The target is a DUF2531 family protein from Chitinibacter, possibly just one domain of it: MLISAALFLAVATIPSPTSERDQLRQSEHMYWRAINTQQIDLWMGKEEVWRLTVSPNCPAWPTGNLTLVTRKGHFKRQQSIVANASDSCRLMRIEPQPGSANHSLPTLKVLTVDVNSPKGNNKP

The starting design is an 81-residue minibinder: NLSLKELEELRKKQIEELLAKLGAPEWKVSVRAAKEDGKDVLDIRILDSSGKIHPYTVPARVPRGVIKAVIEDTVEDALEN

This is the structural model for those sequences.
């Protein structure tokens, strides 16, 4: 029966679209909210929200501003990018979270430290 | 408040301790305070066992967690090589 075969193909061949990224360009003004012990939502504008998932051994999120590490202005998967006062966490997943855009913009800011800045690229 | 010279020494020790914890106690570390565009920075150089130098520039008074993030990435990158 072709309908049965088409049903199997539809289940097997049409996975949910993946929107995960390997990296994400930082914005000048970013805000954040903790979701759970391994996830935060990162606002780069009122309607642009990304969910970042970190490694399981991440220390507790701070109660205030969050410091993140970027390289050439990007958050990169598989790099340690979450930095609280004394510790850091490796970034495992970056995925859009448009559902969070329906909430008010959080007030807690993200502060970035860009490492390997382009001093050598711009200097003679 | 630590002077820039005291920060150099503190960060060098912190990085050496982190490298040892991560299985790279033989790597060499240099930390030097400098000015970049009127701001105090630390120029960090890490020499790995293959002879490659990993340079970083960070603001002088970053939290220790930033240093840890940089060092963990450096060790992981070298192991992939």
């Amino acid at each position: 029966m072709l309908i049965s075969a088409a049903l199997f193909l539809a289940v097997a061949t049409i996975p949910s679209p993946t929107s995960e990224r390997d990296q994400l360009r930082q914005s000048e003004h970013m805000y954040w909210r903790a979701i759970n012990t391994q996830q935060i939502d990162l606002w780069m504008g009122k309607e642009e929200v990304w969910r970042l998932t970190v490694s399981p051994n991440c220390p507790a999120w701070p109660t205030g501003n969050l410091t993140l590490v970027t390289r050439k202005g990007h958050f990169k998967r598989q790099q340690s990018i979450v930095a609280n006062a004394s510790d850091s966490c490796r970034l495992m997943r970056i995925e859009p979270q448009p559902g969070s855009a329906n909430h008010s913009l959080p007030t807690l800011k993200v502060l970035t430290v860009d490492v390997n800045s382009p001093k050598g690229n711009n200097k003679p | 408040n630590l002077s820039l010279k005291e920060l150099e020494e503190l960060r060098k020790k912190q990085i050496e301790e982190l490298l040892a914890k991560l299985g790279a106690p033989e790597w060499k570390v240099s930390v030097r305070a400098a000015k970049e565009d009127g701001k105090d920075v630390l120029d960090i150089r890490i020499l790995d066992s293959s002879g490659k130098i990993h340079p970083y520039t960070v603001p002088a008074r970053v939290p220790r967690g930033v240093i840890k993030a940089v060092i963990e990435d450096t060790v992981e990158d070298a192991l992939e090589n």

The site on the target combines strand residues, including T67, V69, R71, D87, S88, R90 and V113, with loop residues such as Q79, S80, A85, S86 and V115. The binder meets it mainly through its second helix and the loop leading into it. The start of that helix hydrogen bonds to the backbone of target A85, its middle rests against target valines, and farther along, binder D73 and E76 form salt bridges with target R71 and R90. All structures and binding outcomes here are computed, not measured.

Would D73N disrupt binding to the target? No, it is predicted to enhance binding. The binder's helix gives up this salt bridge with target R71, but asparagine keeps the contact with target Q79 and the hydrogen bond to the S80 backbone, and now also lies against S80. Binder K68 gains a hydrogen bond to target S88. A neutral amide may suit this polar patch because it is cheaper to strip of water than a carboxylate. The mutation is kept, giving the best design so far.

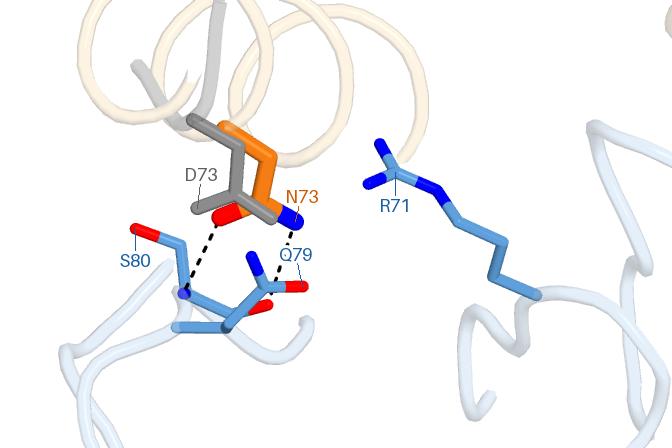
D73N beside target R71, Q79 and S80, with the old side chain gray, the new one orange and target residues blue. In every panel, a dashed line is a polar contact in that particular model; the text follows the consensus of the predictions, so the two can differ.

Is N73R a gain, a loss or neutral for binding? A large predicted loss. Arginine hydrogen bonds to target Q79, but gives up the bond to the S80 backbone and brings its positive charge close to target R71. Repulsion and extra length probably both count against it, and asparagine stays.

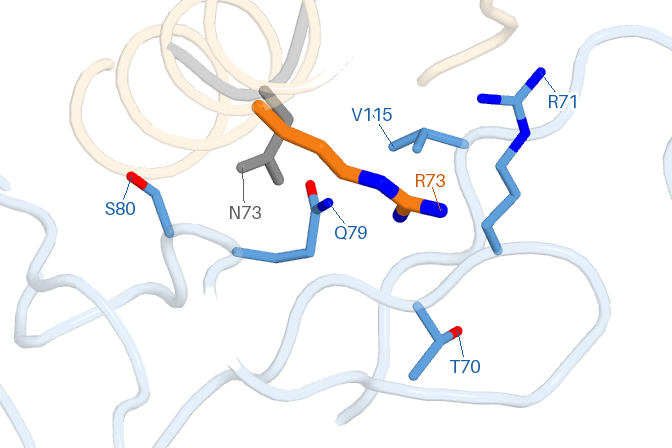
N73R with target R71, Q79 and S80.

Should we expect V62Y+E72Q to improve, impair or maintain binding? It likely impairs it severely, and the variant cannot be placed on the target with confidence. Binder V62, in the loop, only grazed target V113, while E72 hydrogen bonded to target S80 and S88. Added bulk or weaker hydrogen bonds could be responsible, but this trial cannot separate them.

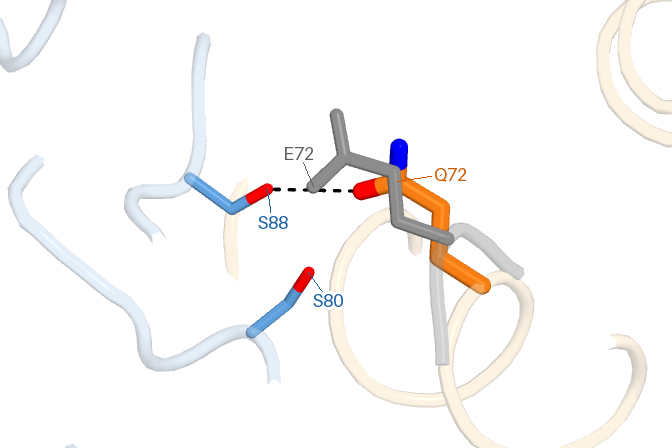
E72Q, one mutation of the pair, with target S80 and S88.

If the binder carried A69P, would its binding get stronger? No, it is predicted to weaken sharply, with no reliable bound arrangement. Binder A69 sits within the helix, its methyl group against target S80. Proline lacks the backbone NH that a helix needs, so it plausibly distorts the very segment that faces the target.

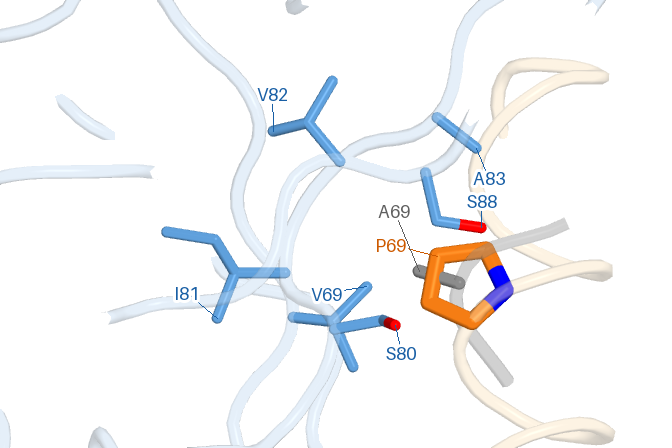
A69P with target V69, S80 and V82.

Would V62I disrupt binding? Yes, predicted binding is weaker. Isoleucine turns the glancing touch on target V113 into proper packing, and binder V66 and V70 settle against target V113 and V115. These contacts look favorable and do not explain the result, a reminder that more contact need not mean a better design.

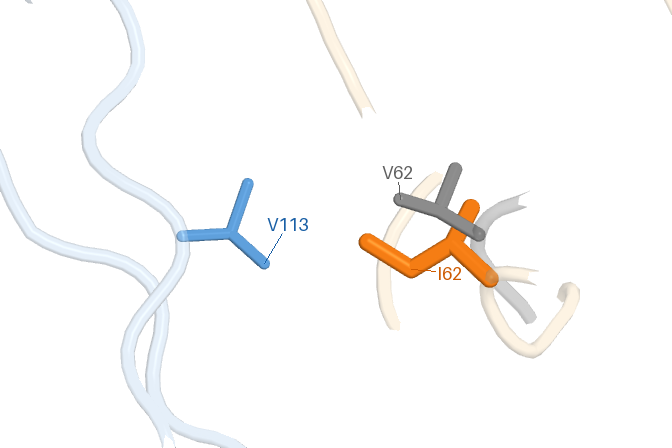
V62I next to target V113.

Does R64K count as a gain, a loss or neutral? Neutral, as predicted binding is about the same. At the start of the helix, either residue makes the same backbone-to-backbone hydrogen bond with target A85. That bond uses no side-chain atoms, which may be why exchanging one long cation for another matters little. R64 stays in the best design so far.

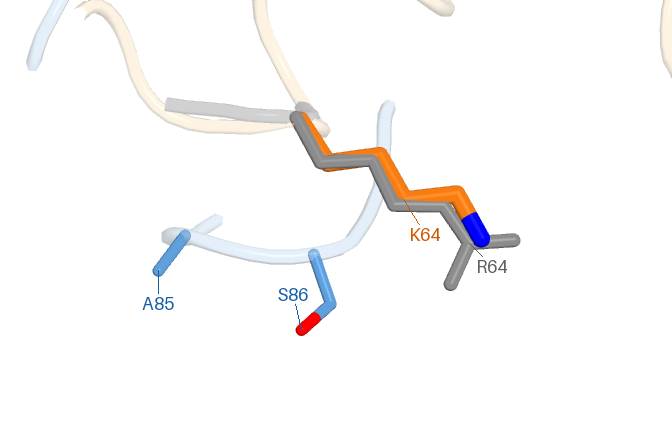
R64K with target A85 and S86.

Is G65D likely to improve, impair or maintain binding? It likely impairs it greatly, leaving no trustworthy model of the complex. Binder G65 brings its backbone close enough to hydrogen bond with that of target A85. Aspartate would have to fit a charged side chain into this close approach, near the similarly negative target D87.

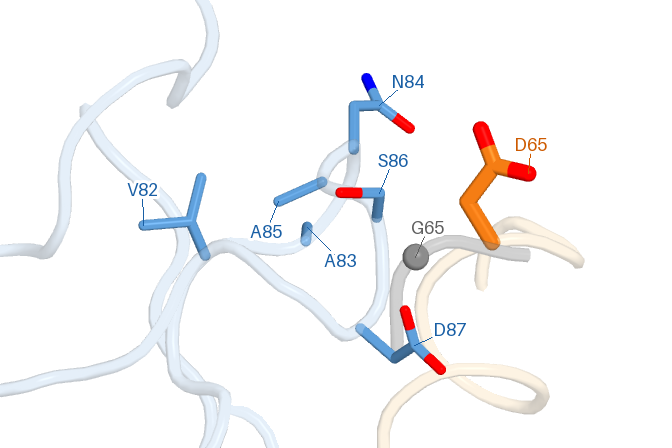
G65D with target N84, A85, S86 and D87.

With V66A, would the binder hold the target more tightly? No, the computed binding weakens. Binder V66 rested on target V82, whereas alanine only brushes target T67, V69 and A83. Binder A69 and V70 pick up contacts with target valines, but K68 loses its bond to target S88. The smaller side chain probably leaves a largely nonpolar patch underfilled.

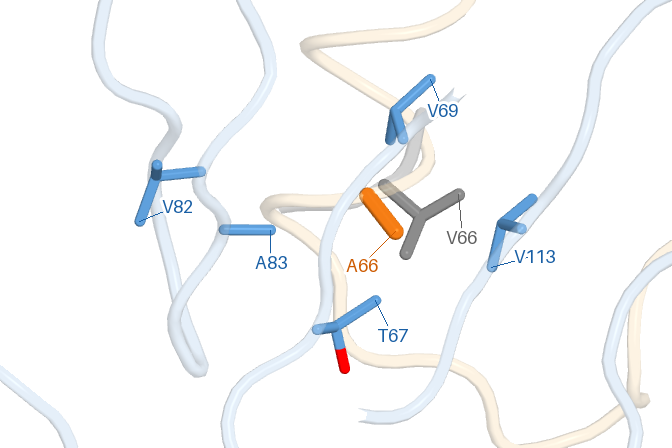
V66A with target T67, V69, V82 and A83.

Would G65S disrupt binding? Yes, it is predicted to, though less severely than aspartate. Serine keeps the backbone bond with target A85, adds hydrogen bonds to the N84 and A85 backbone, and contacts S86 and D87. Meanwhile binder K68 loses its bond to target S88. The new contacts do not account for the decline; perhaps even a small side chain disturbs the fit here.

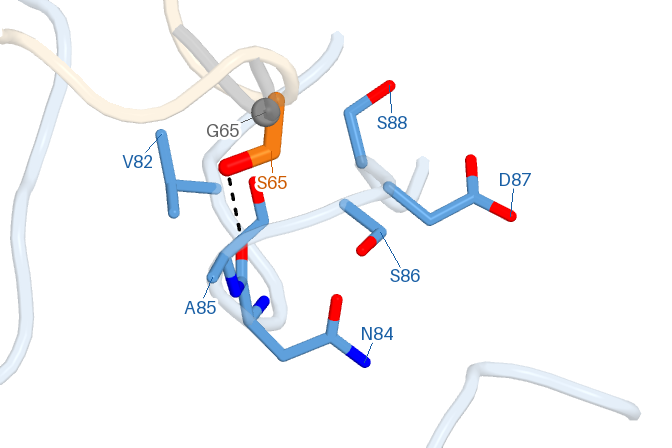
G65S with target N84, A85, S86 and D87.

Where does G65F fall: gain, loss or neutral? It is a large predicted loss, and no convincing docked structure emerges. An aromatic ring now occupies the spot where glycine met the backbone of target A85. With serine, aspartate and phenylalanine all faring worse, the simplest inference is that the position has little room for any side chain.

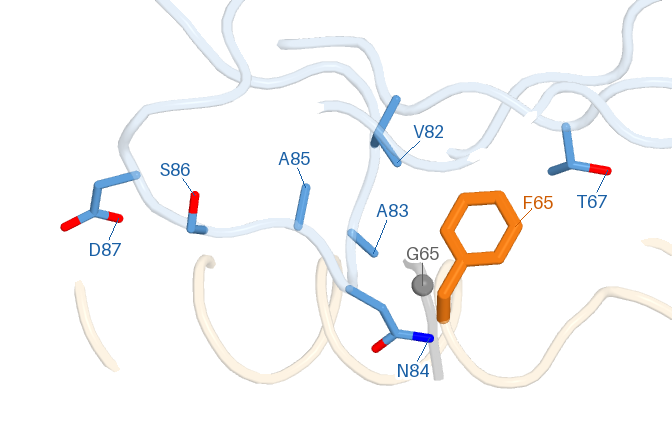
G65F with target A83, N84, A85 and S86.

Do we expect N73P to improve, impair or maintain binding? It likely impairs it badly. Proline abandons asparagine's contacts with target Q79 and S80 and merely skims R71. The binder shifts on the target, and its K68 and E72 both lose their bonds to target S88. Proline cannot donate a hydrogen bond and probably bends the helix as well.

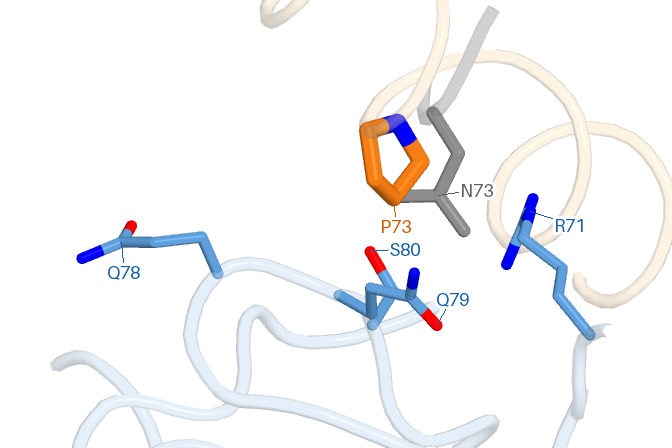
N73P with target R71, Q79 and S80.

If the binder carried K68M, would binding strengthen? No, it is expected to weaken. Binder K68 reached from the helix to form a salt bridge with target D87 and a hydrogen bond with S88. Methionine still lies against D87 but can make neither interaction. Similar length without the amino group seems a poor match for this polar edge.

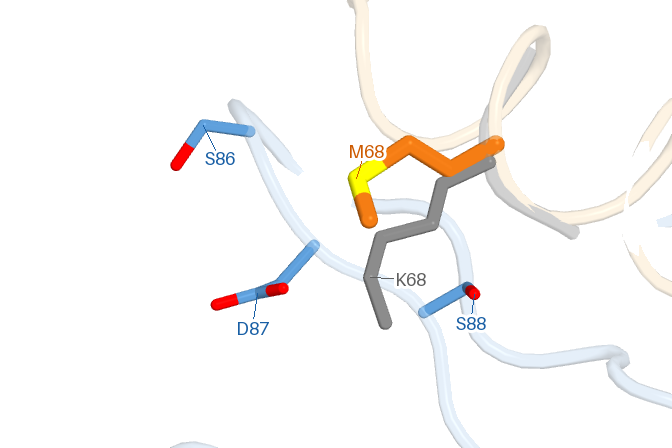
K68M with target S86, D87 and S88.

Would E72K+N73R disrupt binding? Yes, heavily, according to the prediction. Binder K72 forms a salt bridge with target D87, but glutamate's hydrogen bonds to S80 and S88 vanish, and binder K68 loses its own bridge to D87. Binder R73 again crowds target R71, and the whole binder shifts. Since N73R was very damaging alone, we cannot tell how much E72K adds.

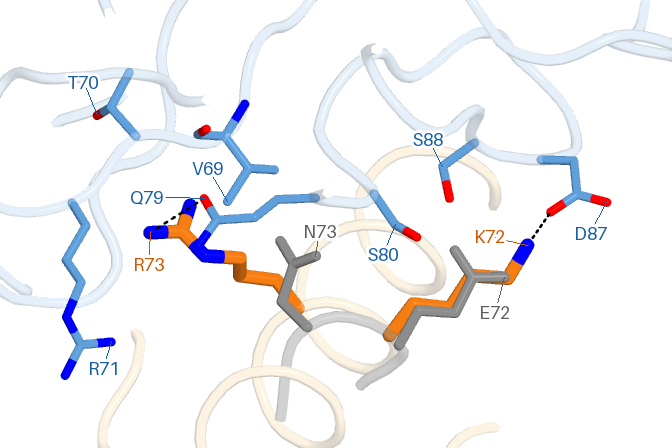
E72K+N73R with target R71, Q79, S80, D87 and S88.

Is V70K best called a gain, a loss or neutral? A large predicted loss, with the binder's position left uncertain. Binder V70 sits in the helix, in light contact with target V69 and V115. Lysine would push a long, charged side chain toward those valines, which offer nothing to replace the water around its charge.

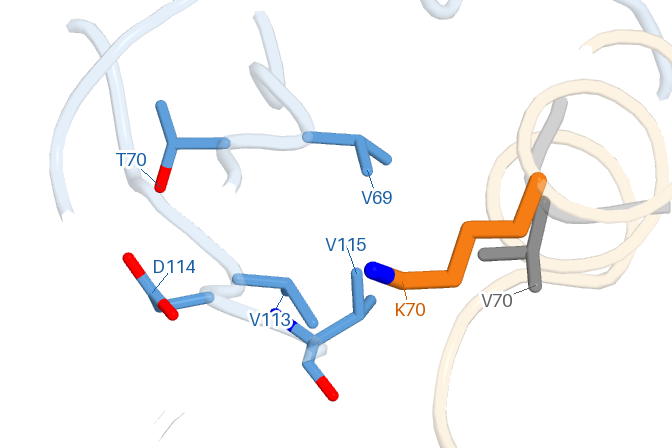
V70K laid onto the earlier design's pose, with target V69, V113 and V115.

Will A69M improve, impair or maintain binding? It likely impairs it greatly, and again no dependable complex is found. Binder A69 fitted against target S80 with just a methyl group. Methionine is comfortable in helices, so the helix distortion suggested for proline is unlikely here. Lack of space is the more natural inference, and it could apply to both replacements.

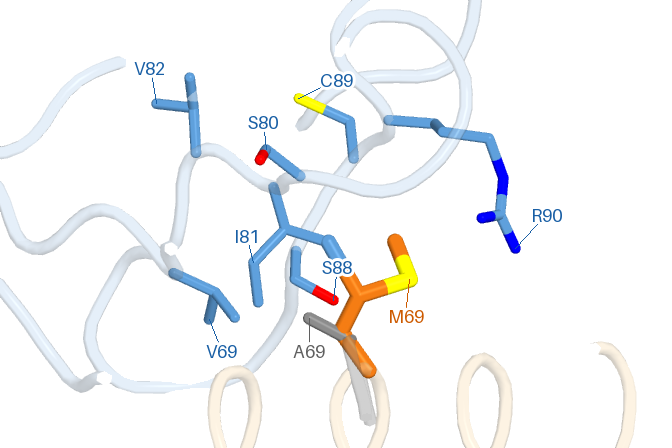
A69M with target V69, S80, V82 and S88.

Would a binder with V62F bind more strongly? No, predicted binding is far weaker. The ring makes fuller contact with target V113 than valine did, but binder K68 loses its bond to target S88 and E72 no longer lies against S80. Bulk in this loop may unsettle the helix, which would fit the milder loss with isoleucine. It also makes tyrosine a suspect in V62Y+E72Q.

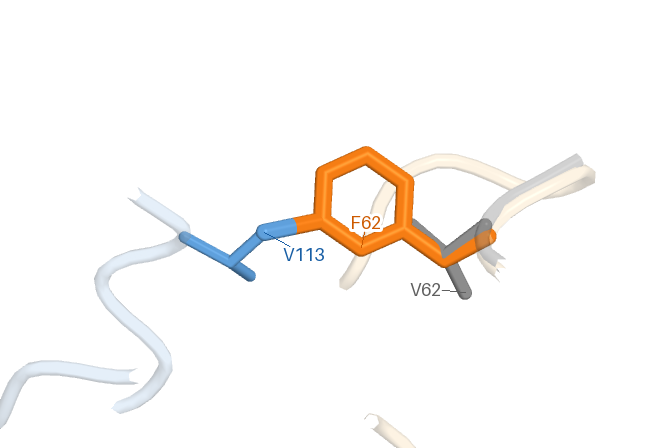
V62F next to target V113.

Would D77H disrupt binding? Yes, the model predicts weaker binding. In the best design so far, binder D77, a helical turn beyond N73, forms a salt bridge with target R71. Histidine makes no lasting contact with the target, and a new contact between binder E36 and target P118 apparently does not compensate. That D77 can pair with R71 may also explain why the charge at position 73 was dispensable.

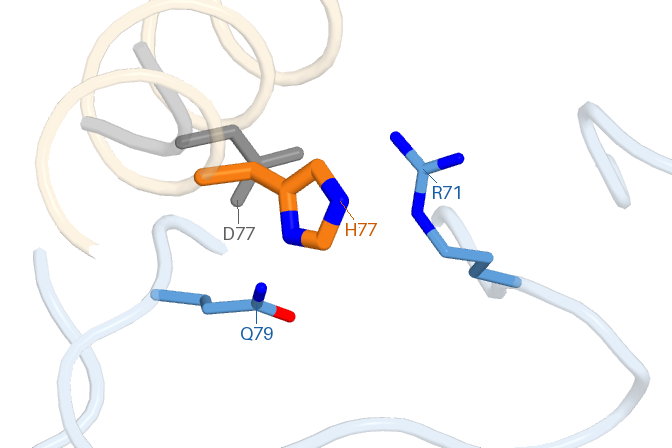
D77H with target R71 and Q79.

Is P63I+R64L a gain, a loss or neutral? A predicted gain. Where the loop enters the helix, isoleucine rests on target A85 as proline did, and leucine keeps the backbone bond to A85. The differences lie nearby: binder V66 now contacts target V113, and K68 trades its bond with target S88 for one with the S86 backbone. The pair may let the helix seat better, though neither mutation can be credited alone. Both join D73N in the best design so far.

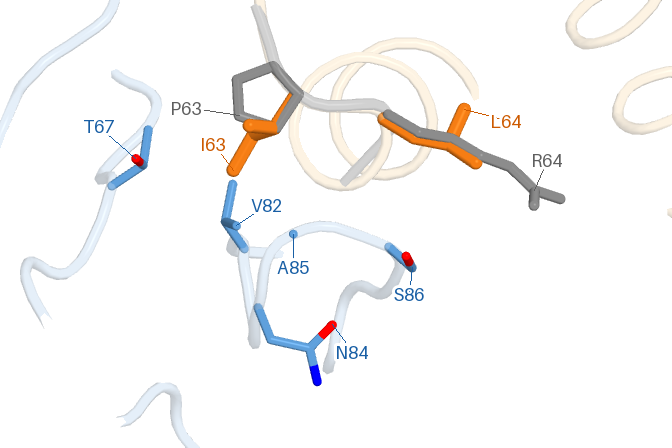
P63I+R64L with target T67, N84, A85 and S86.

Should E76R improve, impair or maintain binding? It likely improves it. The binder's helix loses its salt bridge with target R90, and the new arginine lies against R90 despite their like charges. Elsewhere, binder I63 gains contacts with target T67, A83 and N84, while G65 loses its backbone bond with A85 and V66 leaves V82. Arginines can stack, and the extra packing at I63 may help, but the contacts give no clear explanation. The mutation is kept.

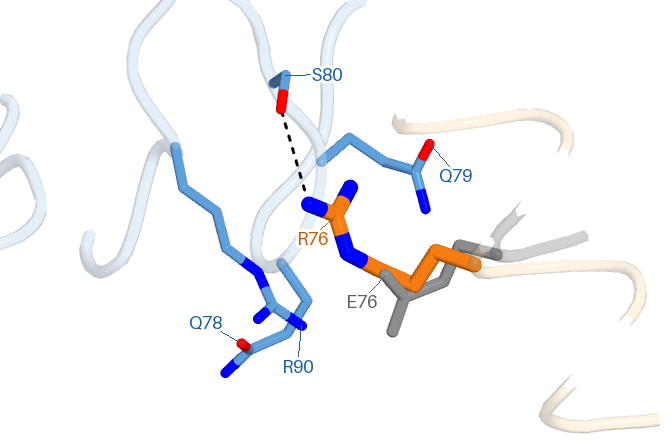
E76R with target Q79, S80 and R90.

The best design overall carries P63I+R64L+D73N+E76R. Its predicted binding is far better than that of the starting design, and its interface is modelled with confidence: NLSLKELEELRKKQIEELLAKLGAPEWKVSVRAAKEDGKDVLDIRILDSSGKIHPYTVPARVILGVIKAVIENTVRDALEN

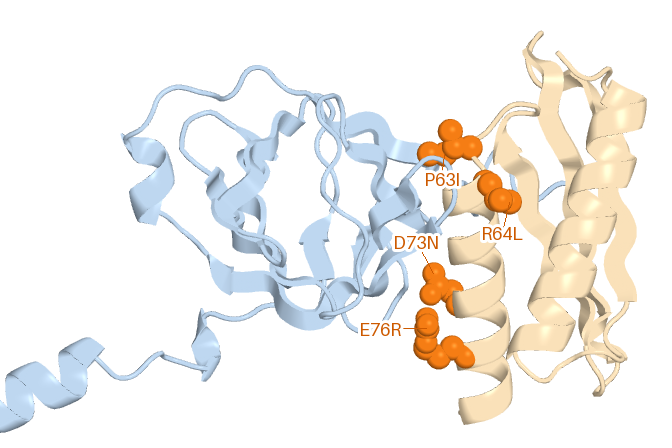
The final complex, with the target pale blue, the binder pale orange and side chains that differ from the start as orange spheres.

So what does this target want from a binder? The predictions favor a closely seated helix whose first residues pair with the backbone of target N84 and A85. That means glycine at binder position 65 and alanine at 69, with valines at 66 and 70 facing target V69, V113 and V115. In the loop, valine at 62 does better than larger residues, and isoleucine at 63 with leucine at 64 is favored as a pair.

On the polar side, the predictions favor binder K68 near target S86 and D87, a neutral N73 for target Q79 and S80, and an acidic D77 for target R71. Binder E72 bonds to target S80 and S88, though it was never changed alone. Arginine beats glutamate at 76, beside target R90, so charge pairing alone is an unreliable guide. The changes they disfavor are proline at 69 or 73, added bulk at 62, 65 or 69, a smaller residue at 66, and positive charge at 70 or 73.